# Side-chain swaps in a nanobody against flavin reductase

The target is flavin reductase from Micrococcales.

Target sequence: MTDASPENRETISEIFKEIFGHHPAGVAIITATDEEGPVGLTASSVSSISADPAILGFSLAARRGSAAHIADADTYLVHLLDAENVELAKTFATHGAPRFGDVMNWETLPTGEPLLTDVSRVLRCRTLTQAQAGPALVFTAEVIEAARNDDPGTPLVYHRRAFHSLGEHSYII

Starting nanobody, numbered sequentially along the chain: QLQLVESGGGLVQAGGSMRLSCAASRNIGIYIMGWHRQAPGKQRELVAKISGSSTDYADSVKGRFTISRDNTKNTVYLQMNSLKVEDTAVYYCAANIFPDIPSYWGQGTQVTVSS

In silico complex, binder last:
Amino acid sequence: MTDASPENRETISEIFKEIFGHHPAGVAIITATDEEGPVGLTASSVSSISADPAILGFSLAARRGSAAHIADADTYLVHLLDAENVELAKTFATHGAPRFGDVMNWETLPTGEPLLTDVSRVLRCRTLTQAQAGPALVFTAEVIEAARNDDPGTPLVYHRRAFHSLGEHSYII
Amino acid sequence: QLQLVESGGGLVQAGGSMRLSCAASRNIGIYIMGWHRQAPGKQRELVAKISGSSTDYADSVKGRFTISRDNTKNTVYLQMNSLKVEDTAVYYCAANIFPDIPSYWGQGTQVTVSS
């Protein structure tokens, strides 16, 4: 009869990664600052939680690097990305990539947070709750300020380890 | 940091027209852009603002002034028609991302309306 070894089966973790790799996600960049300067990271876990009061949620995979600084920040910016922002998304997802330099279009707000000025939708946030889920941190955040460009680009989507753009070509009737 | 430079001011007779321009050093699409003015001895007042395609005007200029923007040129305009002596002021371009956050300001341009 079957003599399959446990070592030959996929782990739940491997199956989970495959399943969620087929689950499309929006893309965001979260920025904050501290005494050592601006930090940021790319996230695909940002979700709306409540419209009134305005609350969003997100997760950070580990309390390291930029994530640790965001976890400790009083306020931070959540940038919801469009397709023209794909190079920003890659930069803030790549360990060691140069950020916040002279060639990147950004500025420090009077309130301290680093704004990426080419992004069309930006939410200024303060954490309401923070919880540990295994190695990850899960946040709910109050949206205290919001800004948008009325002429946004097409949506940026992350799916199967690649970036995609929605548009007229992807419309379903 | 975002820099704003106004141009187009000068002397104009009452009933005349003038167009102000504000050139920005960076992309302005996410900003609320506005024109303010300050007459001698008076407080600075909002004249017009634009957020995306949405516009808002002070009651004293409605129907006479038009704010517009060209995001491809990072430029905001104020078309001023049917000018009155009371419109004499230094006009400032302003930008802010959030309503309650301090604005970035230009240096101003003088508009003088003679009777």
């Amino acid at each position: 009869m079957t003599d399959a070894s446990p070592e030959n089966r996929e782990t739940i973790s491997e199956i989970f990664k495959e399943i969620f790799g087929h689950h499309p996600a929006g893309v965001a960049i979260i920025t904050a600052t501290d005494e050592e300067g601006p930090v940021g990271l790319t996230a695909s876990s940002v979700s709306s939680i409540s419209a009134d009061p305005a609350i969003l949620g997100f997760s950070l995979a580990a309390r390291r690097g930029s994530a640790a600084h965001i976890a400790d920040a009083d306020t931070y910016l959540v940038h919801l990305l469009d397709a023209e922002n794909v190079e920003l998304a890659k930069t803030f997802a790549t360990h060691g990539a140069p950020r916040f330099g002279d060639v990147m279009n950004w500025e420090t707000l009077p309130t301290g947070e680093p704004l990426l000025t080419d992004v069309s939708r930006v939410l200024r946030c303060r954490t309401l709750t923070q919880a540990q889920a295994g190695p990850a941190l899960v946040f709910t955040a109050e949206v205290i300020e919001a800004a948008r460009n009325d002429d946004p680009g097409t949506p940026l989507v992350y799916h199967r380890r690649a970036f995609h753009s929605l548009g007229e070509h992807s419309y379903i009737i | 940091q975002l820099q704003l430079v106004e141009s187009g001011g000068g002397l104009v007779q009452a009933g005349g027209s003038m167009r102000l321009s504000c050139a920005a050093s960076r992309n302005i699409g996410i900003y609320i852009m506005g024109w303010h003015r300050q007459a001698p001895g008076k407080q600075r007042e909002l004249v017009a603002k634009i957020s995306g395609s949405s516009t808002d005007y002070a009651d004293s200029v409605k129907g006479r002034f038009t704010i517009s923007r060209d995001n491809t040129k990072n430029t905001v305009y104020l078309q001023m028609n049917s000018l009155k002596v009371e419109d004499t002021a230094v006009y400032y371009c302003a930008a802010n991302i959030f309503p309650d956050i301090p604005s970035y300001w230009g240096q101003g341009t003088q508009v003088t309306v003679s009777s």

All structures here are models, and every effect on binding is predicted from them rather than measured.

## I101W

Predicted binding after I101W is stronger. In CDR3, isoleucine rests against target P110 and T111. Tryptophan keeps both, extends to L109, R124 and E145, and hydrogen-bonds to E145. Its broad ring and NH donor seem to suit this partly polar patch, despite some lost contacts elsewhere. This candidate becomes the baseline.

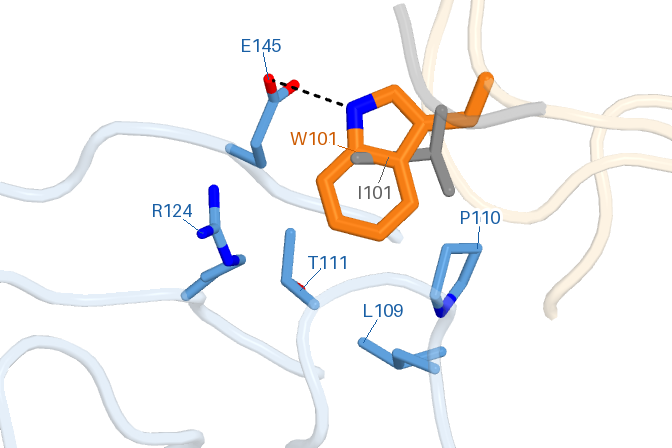
I101W, with the old side chain in gray, the new one in orange, and target L109, P110, T111, R124 and E145 in blue. Only one of the repeated predictions is pictured each time, with dashes for its possible hydrogen bonds; only those that persist from model to model count as bonds in the text.

## W101D

Modelled affinity after W101D is reduced. Aspartate keeps none of the tryptophan's contacts, and binder I97 loses target A147. A short, negative side chain probably cannot span the patch and may be repelled by target E145. W101 stays.

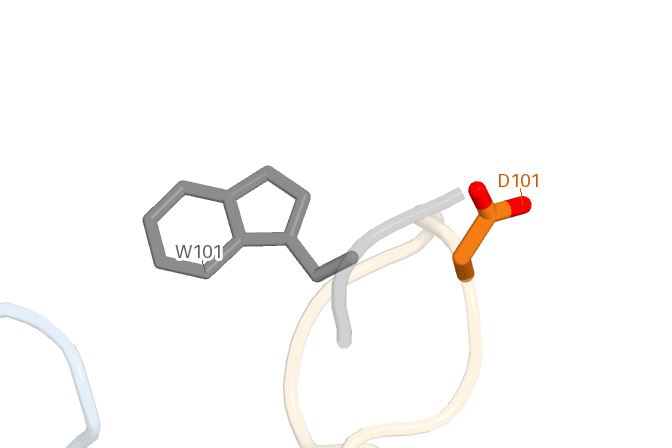
W101D, with the old binder overlaid on the new pose and no target residue near enough to draw.

## W101H

W101H is predicted to be roughly neutral for binding. Histidine still lies against target L109, P110 and T111 and hydrogen-bonds to E145, but gives up packing with R124 and E145. A ring that can donate this bond may matter more than sheer size. The baseline keeps tryptophan.

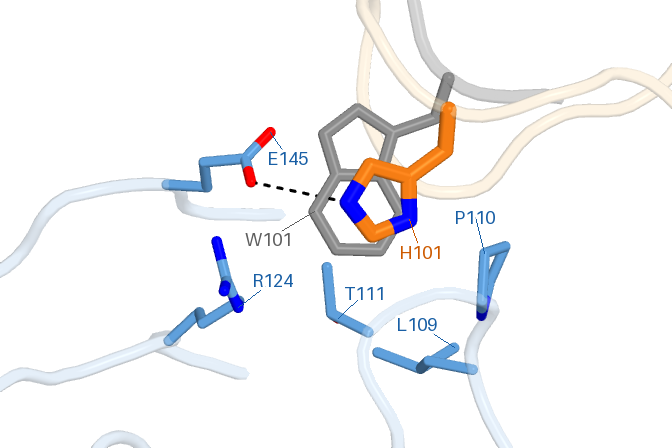
W101H beside target L109, P110, T111, R124 and E145.

## G29R

Binding after G29R is computed to be stronger. The CDR1 glycine only grazes target R148 and N149. Arginine forms salt bridges with target D82 and E84, lies along D118, V119 and S120, and hydrogen-bonds to the D118 backbone, while its own backbone bonds to N149. A long, positive side chain plausibly complements these acidic loops. G29R joins I101W in the baseline.

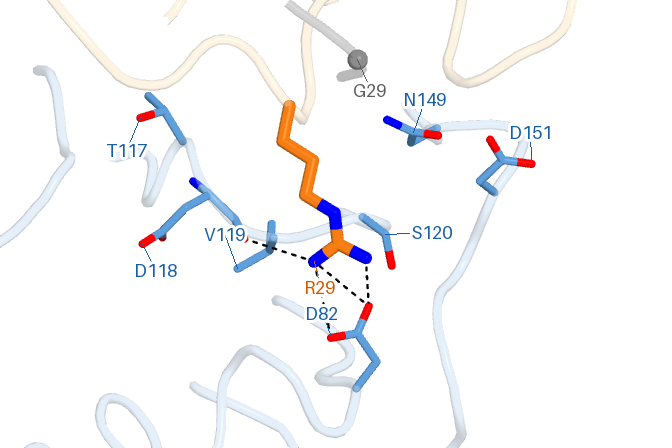
G29R among target D82, T117, D118, V119, S120, N149 and D151.

## S51Y

Predicted affinity falls with S51Y. The CDR2 serine hydrogen-bonds to the backbone of target R148, whereas tyrosine leans on N149. Binder L2 and N27 also lose their bonds to target E107 and N105. In this background the new packing apparently does not repay the losses, and the swap is dropped.

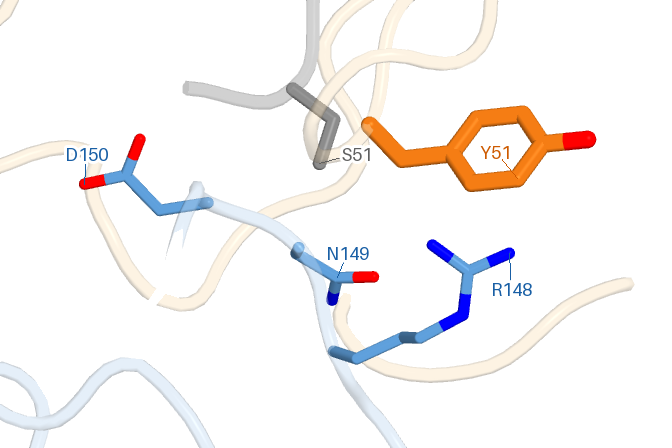
S51Y next to target R148, N149 and D150.

## G52A

Applied to the baseline, G52A is predicted to be detrimental. The CDR2 glycine's backbone hydrogen bond to target N149 gives way to alanine contacts with R148 and D150. Even a methyl group may disturb how closely the two loops fit. G52 stays.

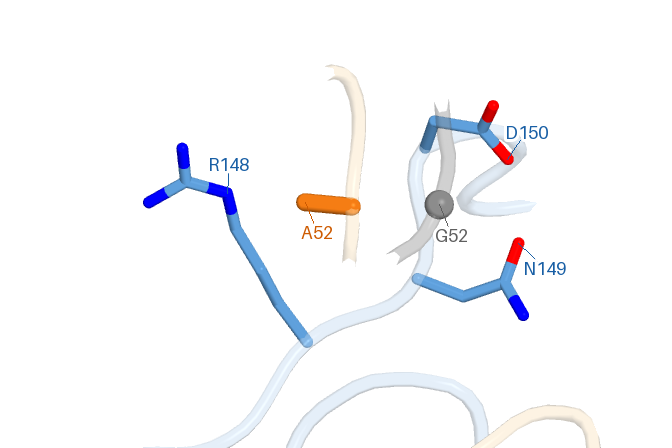
G52A near target R148, N149 and D150, with the old binder overlaid on the new pose.

## I97V

Binding after I97V is expected to be weaker. Isoleucine in CDR3 touches target L115 and A147. Valine retains L115 and gains a backbone hydrogen bond to N149, but loses A147. Being a carbon shorter, it probably fills this hydrophobic spot less well. The baseline keeps I97.

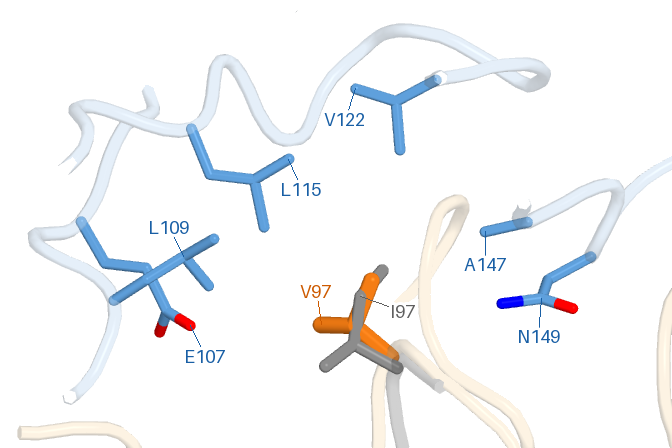
I97V with target E107, L109, L115, V122, A147 and N149.

## I28T+S51K+W101L

Computed affinity after I28T+S51K+W101L is sharply reduced. Position 28 loses its faint touch on target T117, and K51 merely brushes target R148, where serine had a hydrogen bond. Of the tryptophan's partners, leucine keeps only target L109. That loss is a plausible contributor, but the swaps are not tested separately. None is kept.

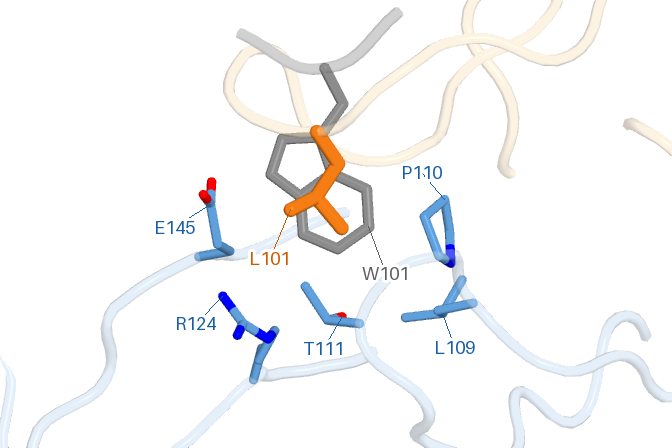
The W101L swap beside target L109, P110, T111, R124 and E145.

## G52V

G52V is predicted to be strongly detrimental to binding. Valine presses against target R148, N149 and D150 but lacks the glycine's backbone bond to N149. The penalty exceeds alanine's, which suggests that a branched side chain crowds the site further. The baseline is unchanged.

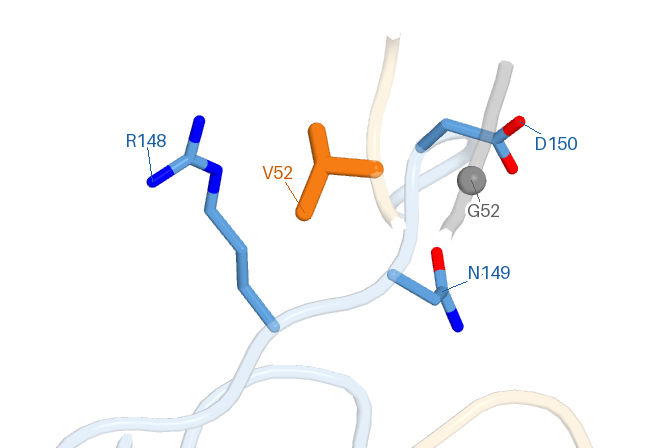
G52V near target R148, N149 and D150, with the old binder superposed on the new pose.

## G52K

Modelled binding after G52K is much weaker. Lysine contacts the target from R148 to D151 and places its positive charge near that of R148. The backbone bond to N149 survives, so losing it cannot explain every result here. More likely, this position needs glycine's small size or backbone freedom, and G52 remains.

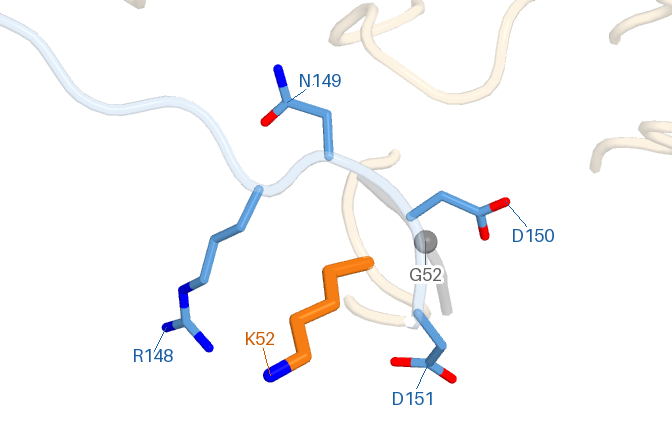
G52K near target R148, N149, D150 and D151, with the old binder overlaid on the new pose.

## I30N

Predicted affinity drops steeply with I30N. The CDR1 isoleucine nestles among target T117, V119, S120, R121, V122, A147 and R148, and pairs backbone to backbone with T117. Asparagine manages only contact with S120 and a hydrogen bond to the V119 backbone. A polar amide seems a poor substitute for this nonpolar packing, so I30 stays.

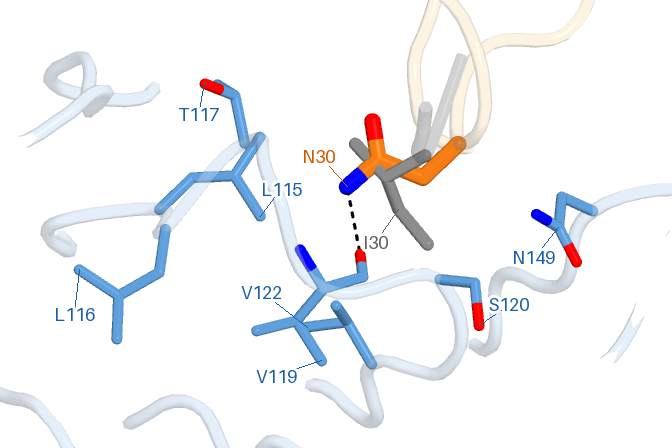
I30N among target L115, L116, T117, V119, S120, V122 and N149.

## N27R

In this binder, N27R is predicted to be about neutral. Arginine preserves the CDR1 asparagine's backbone bonds to target N105 and T117 and adds a salt bridge with D118. Meanwhile binder R29 loses its bond to the D118 backbone, which may cancel the gain. The baseline keeps N27.

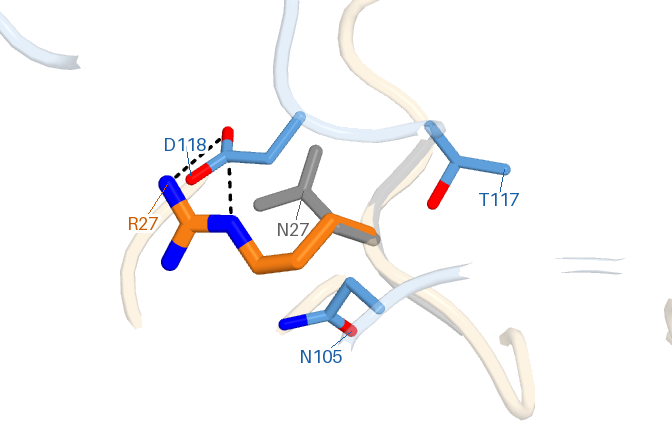
N27R beside target N105, T117 and D118.

## R29K

Binding after R29K is predicted to be weaker. Lysine retains the hydrogen bonds to target D118 and N149, but not the salt bridges with D82 and E84. Positive charge alone appears insufficient without arginine's reach and forked guanidinium group. R29 stays.

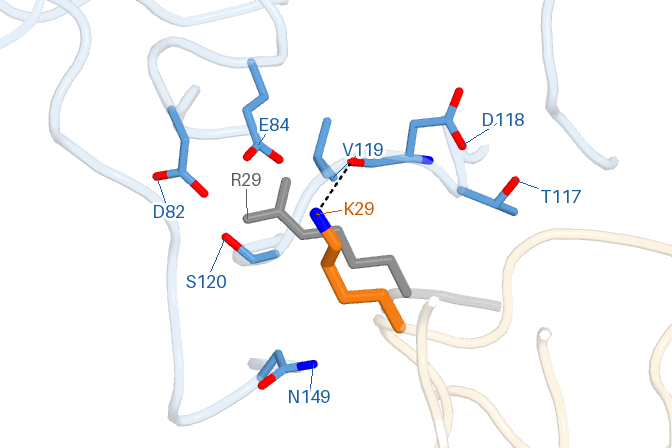
R29K with target D82, E84, T117, D118, V119, S120 and N149.

## Y31F+M33T+S51Y

Modelled affinity after Y31F+M33T+S51Y is improved. In CDR1, F31 gives up tyrosine's hydrogen bond to target E107 and packs against L115 as well as T117. Position 33 has no lasting target contact before or after, and Y51 again trades the bond to target R148 for contact with N149. Elsewhere, binder R26 gains a salt bridge with target E107, and binder I30 reaches L115.

Because S51Y alone is unfavorable, the gain presumably depends on one or both companion swaps, but neither is isolated. All three enter the baseline.

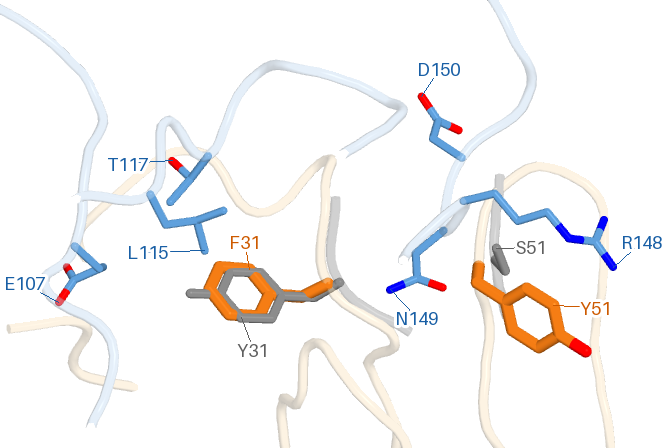
Y31F and S51Y with target E107, L115, T117, R148, N149 and D150.

## N27D

Applied to the new baseline, N27D is predicted to be highly detrimental. Aspartate puts a negative charge beside target D118, and the backbone bonds to N105 and T117 disappear. Binder R29 also loses its salt bridge with target D82, suggesting that repulsion unsettles this stretch of CDR1. The swap is dropped.

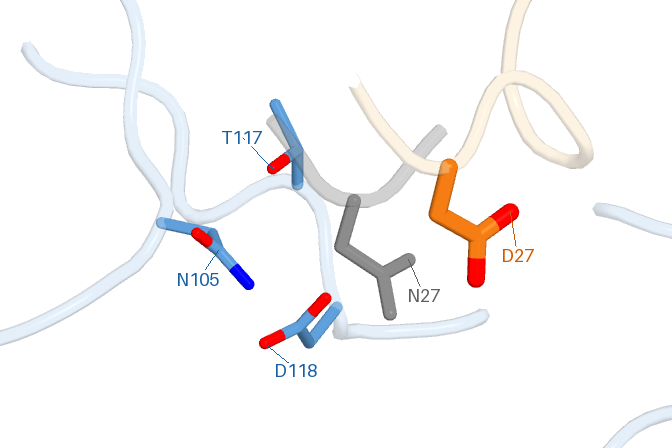
N27D beside target N105, T117 and D118.

## I28N+S53N+I97Y

Computed binding after I28N+S53N+I97Y is far weaker. N28 sits more firmly on target T117 than isoleucine does, while N53 exchanges serine's hydrogen bonds to target D151 for contact with D150. Y97 keeps target L115, adds L109 and bonds to E107, but loses A147 and the backbone bond to N149. Binder L2 also parts from E107. Tyrosine's bulk or the lost CDR2 bonds could be responsible, but this candidate cannot separate them. The baseline stands.

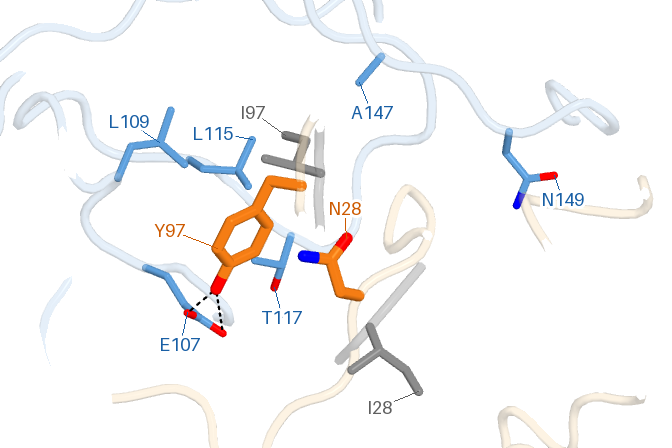
I97Y and I28N with target E107, L109, L115, T117, A147 and N149.

## Final design: G29R+Y31F+M33T+S51Y+I101W

The best design carries these five swaps. It is predicted to bind far better than the starting nanobody, and its interface is modelled with confidence.

Final sequence: QLQLVESGGGLVQAGGSMRLSCAASRNIRIFITGWHRQAPGKQRELVAKIYGSSTDYADSVKGRFTISRDNTKNTVYLQMNSLKVEDTAVYYCAANIFPDWPSYWGQGTQVTVSS

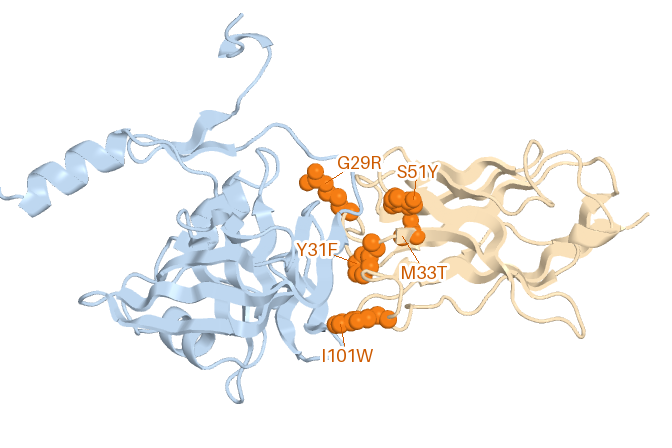
The final complex, with the target in pale blue, the binder in pale orange and the changed side chains as orange spheres.

## What this target wants from a binder

In CDR1, the predictions favor arginine at 29 to reach target D82 and E84, and hydrophobic isoleucine at 30 against target V119, V122 and A147. Position 27 accepts asparagine or arginine. In CDR3, they favor isoleucine at 97 against target L115 and A147, and a hydrogen-bonding ring at 101, tryptophan or histidine, facing target E145. In CDR2, they favor glycine at 52, close to target N149. Binder F31, T33 and Y51 are supported only as a set.

The models argue against aspartate at binder positions 27 and 101, both near target acids, and against a side chain at 52 or a polar one at 30. Even the conservative swaps R29K and I97V are predicted to weaken binding, so reach and shape appear to matter alongside chemical class.